# Fitting a minibinder to a RovC-like domain

An aspartate sits on one of this target's helices, a negative charge right beside a patch of leucines, so a binder here meets polar and greasy surfaces side by side. The target is a T6SS transcription factor RovC-like DNA binding domain-containing protein from Alphaproteobacteria, and the binder is a 65-residue miniprotein with three helices. Every structure and change in binding described here is computed, not measured.

Target: MEDGHMAKLDPEIADEVSWADEITSYDEDHFITYLRLLDAEAEGADWREVARIVLHRDSDAEPDRARRCWEAHMKRARWMTEHGYRHLLNAARDD

Starting binder: SREGIAKLKEAVAPYLEIQLEETTEALEKGEGESPETNIEKIISILIMLEELKGNTWEVARRLNQ

This is the structural model for those sequences.
Amino acid sequence: MEDGHMAKLDPEIADEVSWADEITSYDEDHFITYLRLLDAEAEGADWREVARIVLHRDSDAEPDRARRCWEAHMKRARWMTEHGYRHLLNAARDD
Amino acid sequence: SREGIAKLKEAVAPYLEIQLEETTEALEKGEGESPETNIEKIISILIMLEELKGNTWEVARRLNQ
């Protein structure tokens, strides 16, 4: 177990997401965040509401910051559904 | 896609179950972090496992009302 990096129910949200082609420590803390974003997108939710509720960014007061935060996390969440989930499954099997 | 979401939920659930087992063992052995911190982690993991069974956005939105 790495130092404090495990899935969190209400993790702190960064404005940007550092990109890697493997699961990062940030990703490990934010699996629930990504799932909330993806479920919201599938429901057709307004990104402004999603940013407020899921990312804790005031999309009315700081729309550019909220939009960039939402876009960064959505991009990472989509990567999770396309590639990242396999890394989780493989990590459980690797010796 | 909804298929992709389901695959991610399926991959995350075992990851959470492993973390639950490890944290429970640490609590039982008095290892790692304080008992209070380990208990909080266990509760958080159980809540997340329950959320994975349904629509995680719908739960988040309702709690924010």

The binder's first helix lies along the target's F31, L35, Y85 and L88. Its second reaches the target's N-terminal stretch, I32 and R36, and its third crosses that aspartate, D39. Mutations always refer to the binder, and each variant is built on, and compared with, the best design so far.

## Along the first two helices

I5V+S44D+N55V is predicted to weaken binding. The shorter V5 keeps the target's L38 but loses D39, and V55 cannot make the hydrogen bond that N55 gave the target's E43. D44 settles against the target's L9, while the binder's R2 lets go of A42. Losing grip around D39 and E43 is a plausible cause, though no single mutation can be blamed.

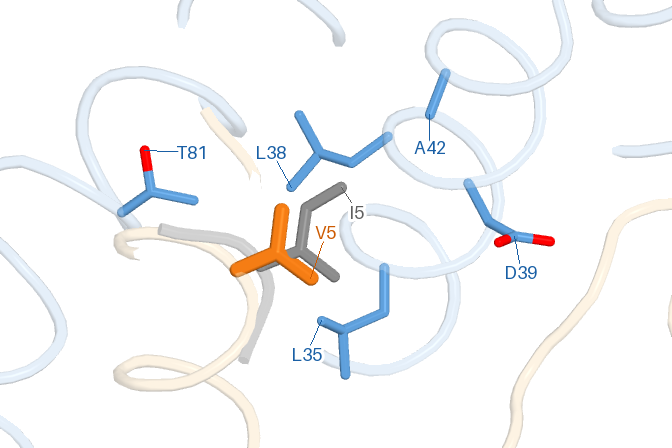
I5V near the target's L35, L38 and D39, with the old side chain in gray, the new one in orange and target residues in blue. These views use one predicted model apiece and draw its polar contacts as dashes; some don't hold up in repeat predictions, and the text doesn't count them.

The L16I+E22A variant is expected to bind about as well as the starting design. I16 rests on the target's A7, which leucine only grazed, and A22 gives up a faint touch on the target's M1. Both changes are peripheral.

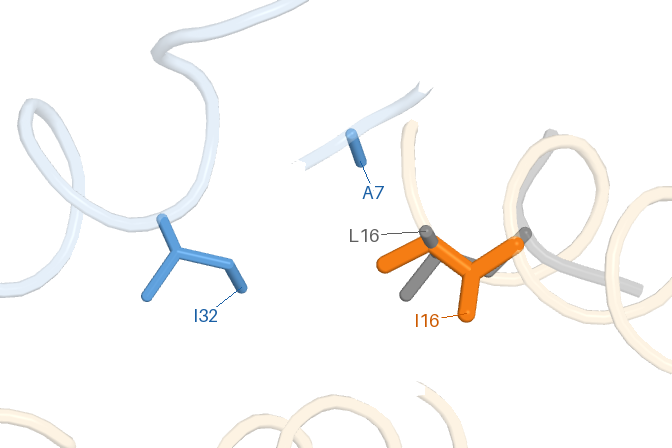
L16I with the target's A7 and I32.

For L8F+K9M, the predicted effect is neutral. The larger F8 adds the target's F31, Y34, L38 and L88 to its neighbors, but leaves Y85. M9 still lies on the target's L35 and forfeits the salt bridge to D39. Extra packing may offset the lost charge pair, or neither may matter much.

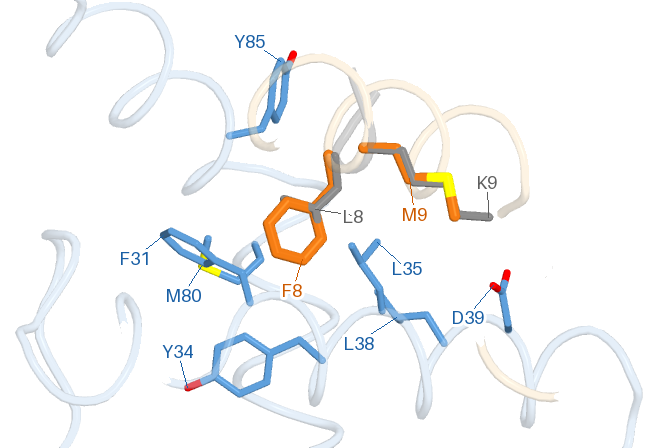
L8F+K9M among the target's F31, Y34, L35, L38, D39, M80 and Y85.

Q19E+V59I is no different from the best design so far in modelled binding. E19 leans on the target's M6 just as glutamine did, and position 59 has no lasting target contact with either side chain.

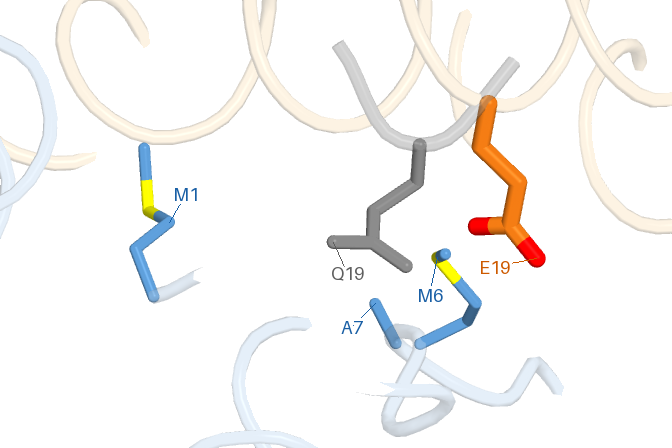
Q19E beside the target's M1, M6 and A7.

V12Y+M48I+E51P weakens predicted binding. Y12 spreads from the target's F31 onto L35 and L88, and I48 keeps methionine's partners. P51, however, loses both the packing on the target's I32 and the salt bridge to R36. Proline also lacks the backbone NH that a helix relies on, making it the likeliest culprit.

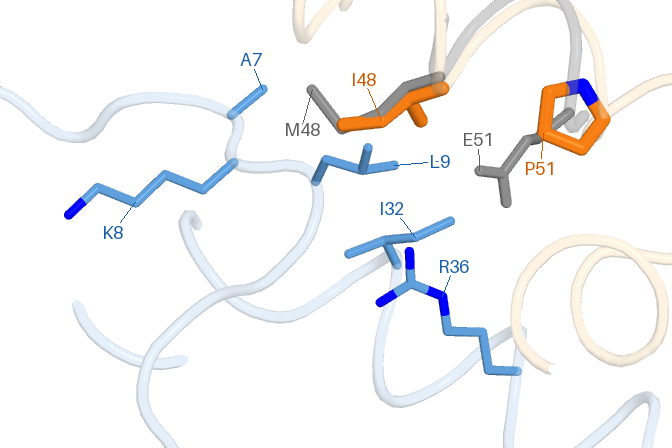
M48I+E51P with the target's A7, K8, L9, I32 and R36.

## The target's E43 and the surface around F31

The Q19K+E58R variant is predicted to bind the target better, and both mutations are carried forward. K19 only brushes the target's H5 and M6. E58 had no stable partner, whereas R58 lies against the target's E43 and forms a salt bridge, as the binder's W57 loses its contact there. Turning a like charge into an opposite one near this acidic patch probably helps, although Q19K may contribute.

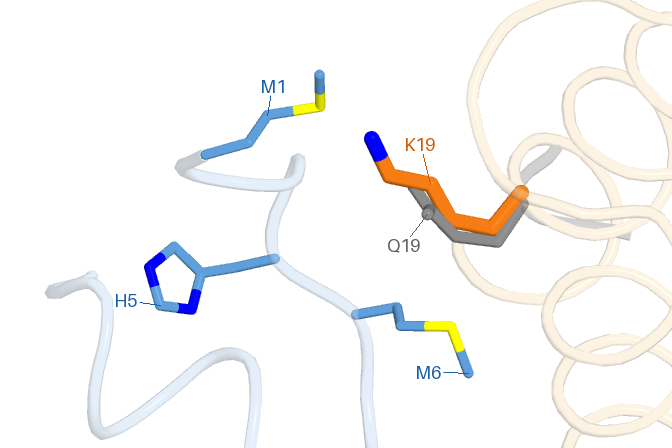
Q19K near the target's M1, H5 and M6.

For Y15F+E22K+M48Q, the computed effect is favorable, and all three join the best design so far. Y15 touched the target's F31 and L88 and hydrogen-bonded to the backbone of H5. Without the hydroxyl, F15 gives up that bond and adds the target's E28, A91 and A92.

K22, where glutamate had no partner, hydrogen-bonds to the backbone of the target's A92 and R93. Lysine suits the end of a helix, where carbonyls are left exposed. The binder's I18 also reaches R93, while Q48 abandons most of methionine's packing. The gain may come from a closer fit to this helix end, but the credit is shared.

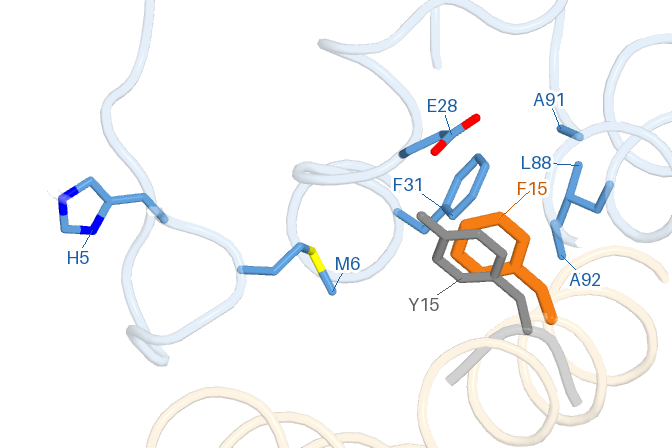
Y15F with the target's H5, M6, E28, F31, L88, A91 and A92.

F15I+K41V+G54T is predicted to be a much weaker binder than the best design so far. Of the ring's target partners, I15 retains only L88, and the binder's I18 and K22 both lose A92. V41 hardly meets the target, and T54 makes no steady contact. A branched side chain seems unable to span the ring's surface, though replacing a loop glycine could also cost something.

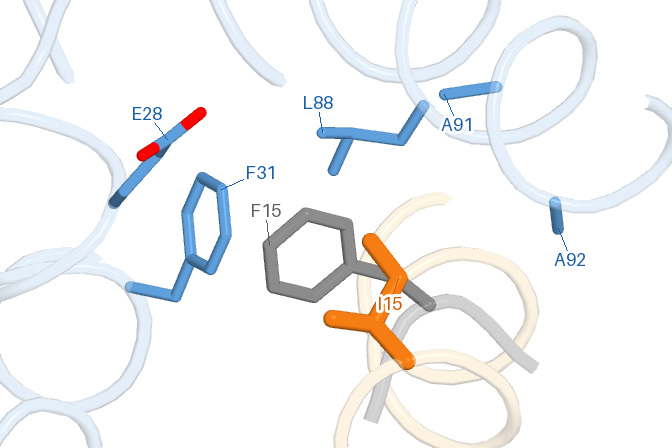
F15I with the target's E28, F31, L88, A91 and A92.

K9A+F15L sharply weakens predicted binding. L15 likewise holds only the target's L88, and the same contacts with A92 disappear. A9 stays on the target's L35 but has no charge to offer D39. That salt bridge was lost earlier with no net penalty, alongside L8F, so suspicion falls more on the missing ring.

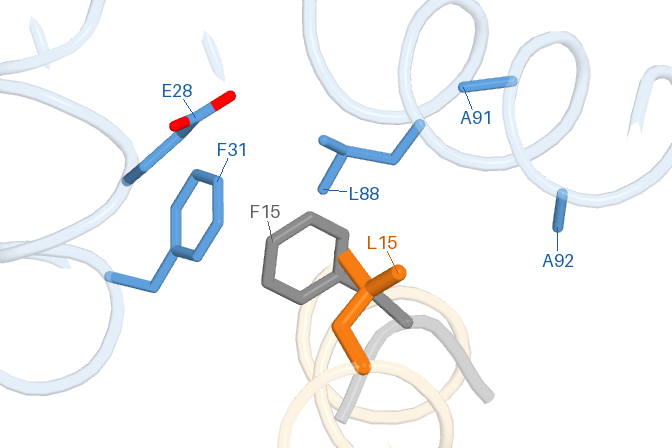
F15L with the target's E28, F31, L88, A91 and A92.

## Around the target's R36

The T56W+A60W variant is expected to bind about as well as the best design so far. T56 hydrogen-bonded to the target's D39 and to the backbone of L35 and R36. W56 keeps only its own backbone bond to D39 and lies on R36 and I53, while W60 trades the target's R36 for I53. Broader packing may make up for the lost bonds, without improving on them.

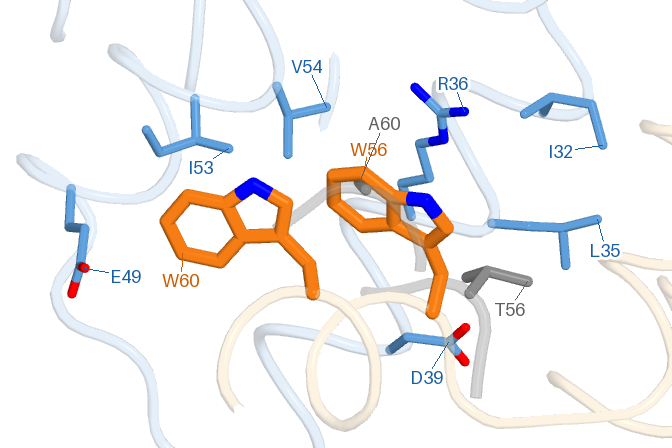
T56W+A60W near the target's L35, R36, D39, E49 and I53.

For E51D+R58S, the predicted effect is unfavorable. D51 still pairs with the target's R36 but no longer covers I32. S58 loses the salt bridge to the target's E43, and the binder's R61 loses one to E49. A new pairing of the binder's K19 with D95 evidently does not compensate. The result fits the idea that this acidic edge favors long, positive side chains.

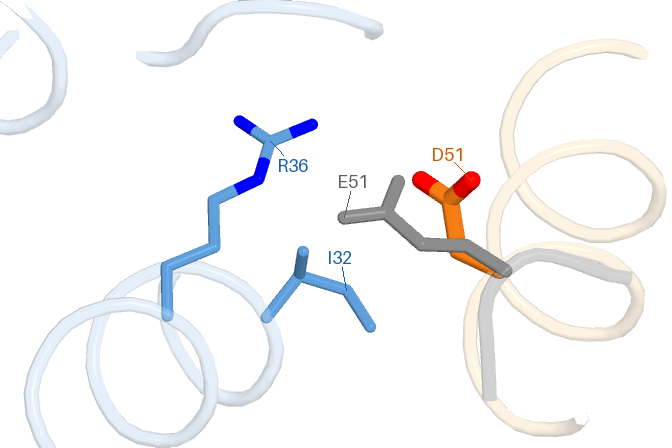
E51D with the target's I32 and R36.

## The target's L88 and A92

F15L+G54K is a weaker binder than the best design so far, by prediction. Again L15 reaches only the target's L88, and the binder's K22 loses its bond to A92. K54 skims the target's D39 much as glycine did. The drop is smaller than with K9A+F15L, so the accompanying mutation seems to matter too.

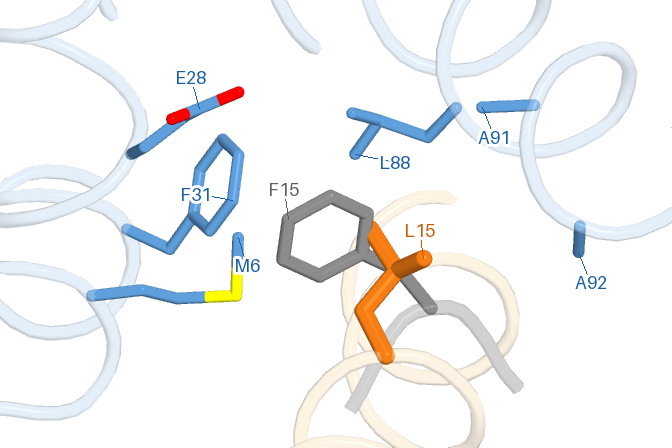
F15L near the target's M6, E28, F31, L88, A91 and A92.

F15M+I47G lowers predicted binding. M15 keeps the target's F31 but none of the ring's other partners, and the binder's I18 and K22 again come off A92. G47 surrenders most of the contact with the target's L9, and glycine tends to loosen a helix. Flexible methionine appears to be another poor stand-in for a flat ring.

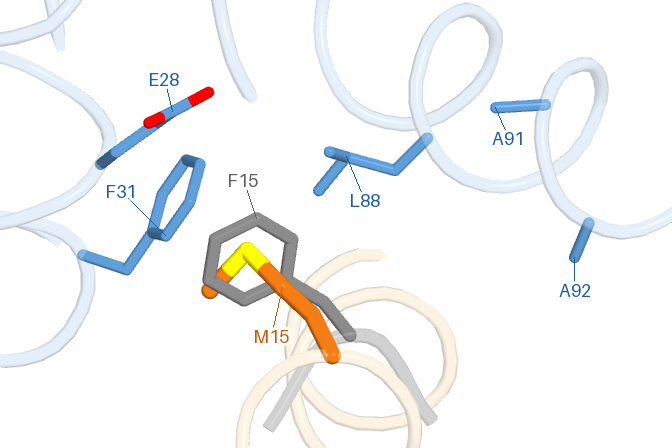
F15M with the target's E28, F31, L88, A91 and A92.

## Across the binder's three helices

The K19R+S44D+W57K variant is modelled to bind far worse. W57 covered the target's D39, A40, A45, E49, V50, I53 and V54, while K57 scarcely reaches D39, and the binder shifts position. R19 gains a salt bridge to the target's E28, and D44 remains marginal. Despite the acids nearby, this largely hydrophobic hollow seems to need bulk more than positive charge.

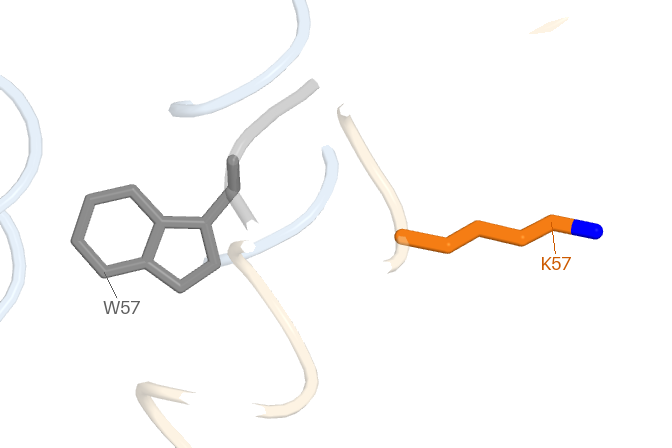
W57K, with the old binder laid onto the new pose and no target residue close enough to be drawn.

For R2S+A11P+K41N, the computed effect is unfavorable. S2 drops a faint contact with the target's A42, and position 41 stays clear of the target. P11 adds the target's L89 to Y85 and L88, yet the binder's F15 and I18 lose A92. Proline may distort the helix that presents them.

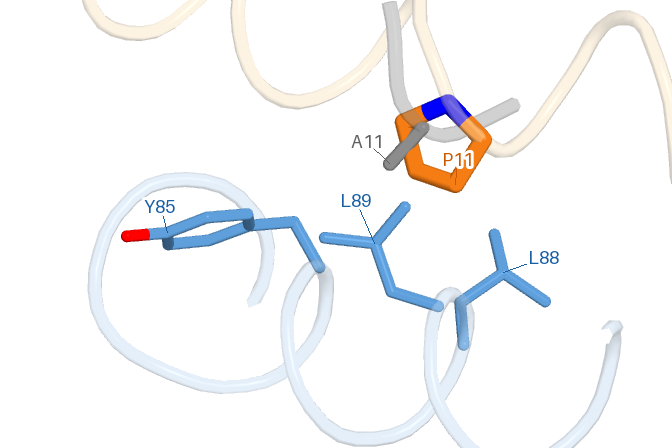
A11P with the target's Y85, L88 and L89.

K41I+Q48W is predicted to be a weaker binder than the best design so far. I41 now meets the target's K8, and W48 covers K8, L9 and I32, where glutamine only grazed I32. Meanwhile the binder's F15, I18 and K22 lose contacts at A92 and R93. Some of those also vanish in the neutral T56W+A60W variant, so the contacts do not fully explain this result.

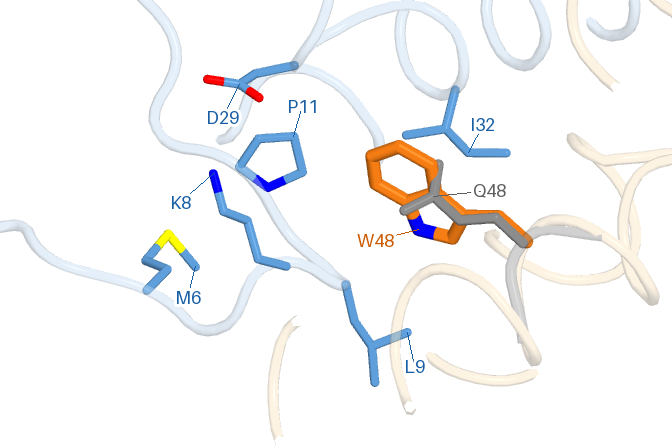
Q48W near the target's K8, L9, D29 and I32.

G4Q+S44L+W57Y greatly weakens predicted binding. Q4 and L44 firm up contacts with the target's T81 and L9. Y57 keeps most of tryptophan's partners, exchanging the target's E49 for E43, and the binder's K7 loses Y85. The smaller, more polar ring may fill the hollow less well, but such modest contact changes leave the size of the drop unexplained.

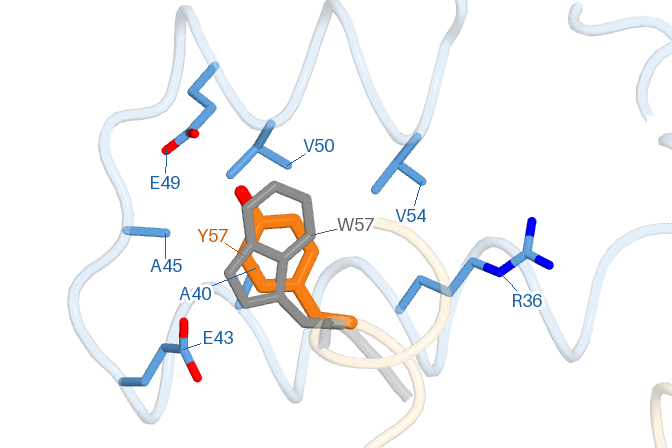
W57Y among the target's A40, E43, A45, E49, V50 and V54.

## What this target wants

The best design overall carries Y15F+Q19K+E22K+M48Q+E58R. It is predicted to bind far better than the start, with a confidently modelled interface.

Final binder: SREGIAKLKEAVAPFLEIKLEKTTEALEKGEGESPETNIEKIISILIQLEELKGNTWRVARRLNQ

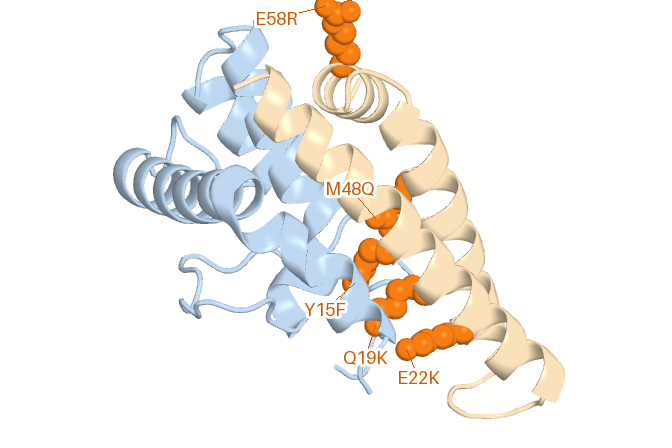
The final complex, with the target in pale blue, the binder in pale orange and side chains that differ from the start as orange spheres.

The predictions favor two aromatic anchors on the binder: phenylalanine at 15, across the target's F31, L88, A91 and A92, and tryptophan at 57, against A40, V50, I53 and V54. Every variant replacing F15 or W57 fares worse, though each carries other mutations too. Between the anchors, the binder's L8 and V12 supply hydrophobic cover for the target's L35.

Around that core, the predictions favor long polar side chains with matching partners: the binder's K22 at the backbone of A92 and R93, E51 at R36, and R58 and R61 at the acidic E43 and E49. The target's D39 is met by the binder's K9 and T56, though both can be exchanged in combinations that add packing.

They argue against aliphatic side chains at binder position 15, lysine or tyrosine at 57, and new prolines or glycines in the contacting helices. Extra bulk against the target's N-terminal stretch brings no predicted gain in these variants, even where it adds contacts.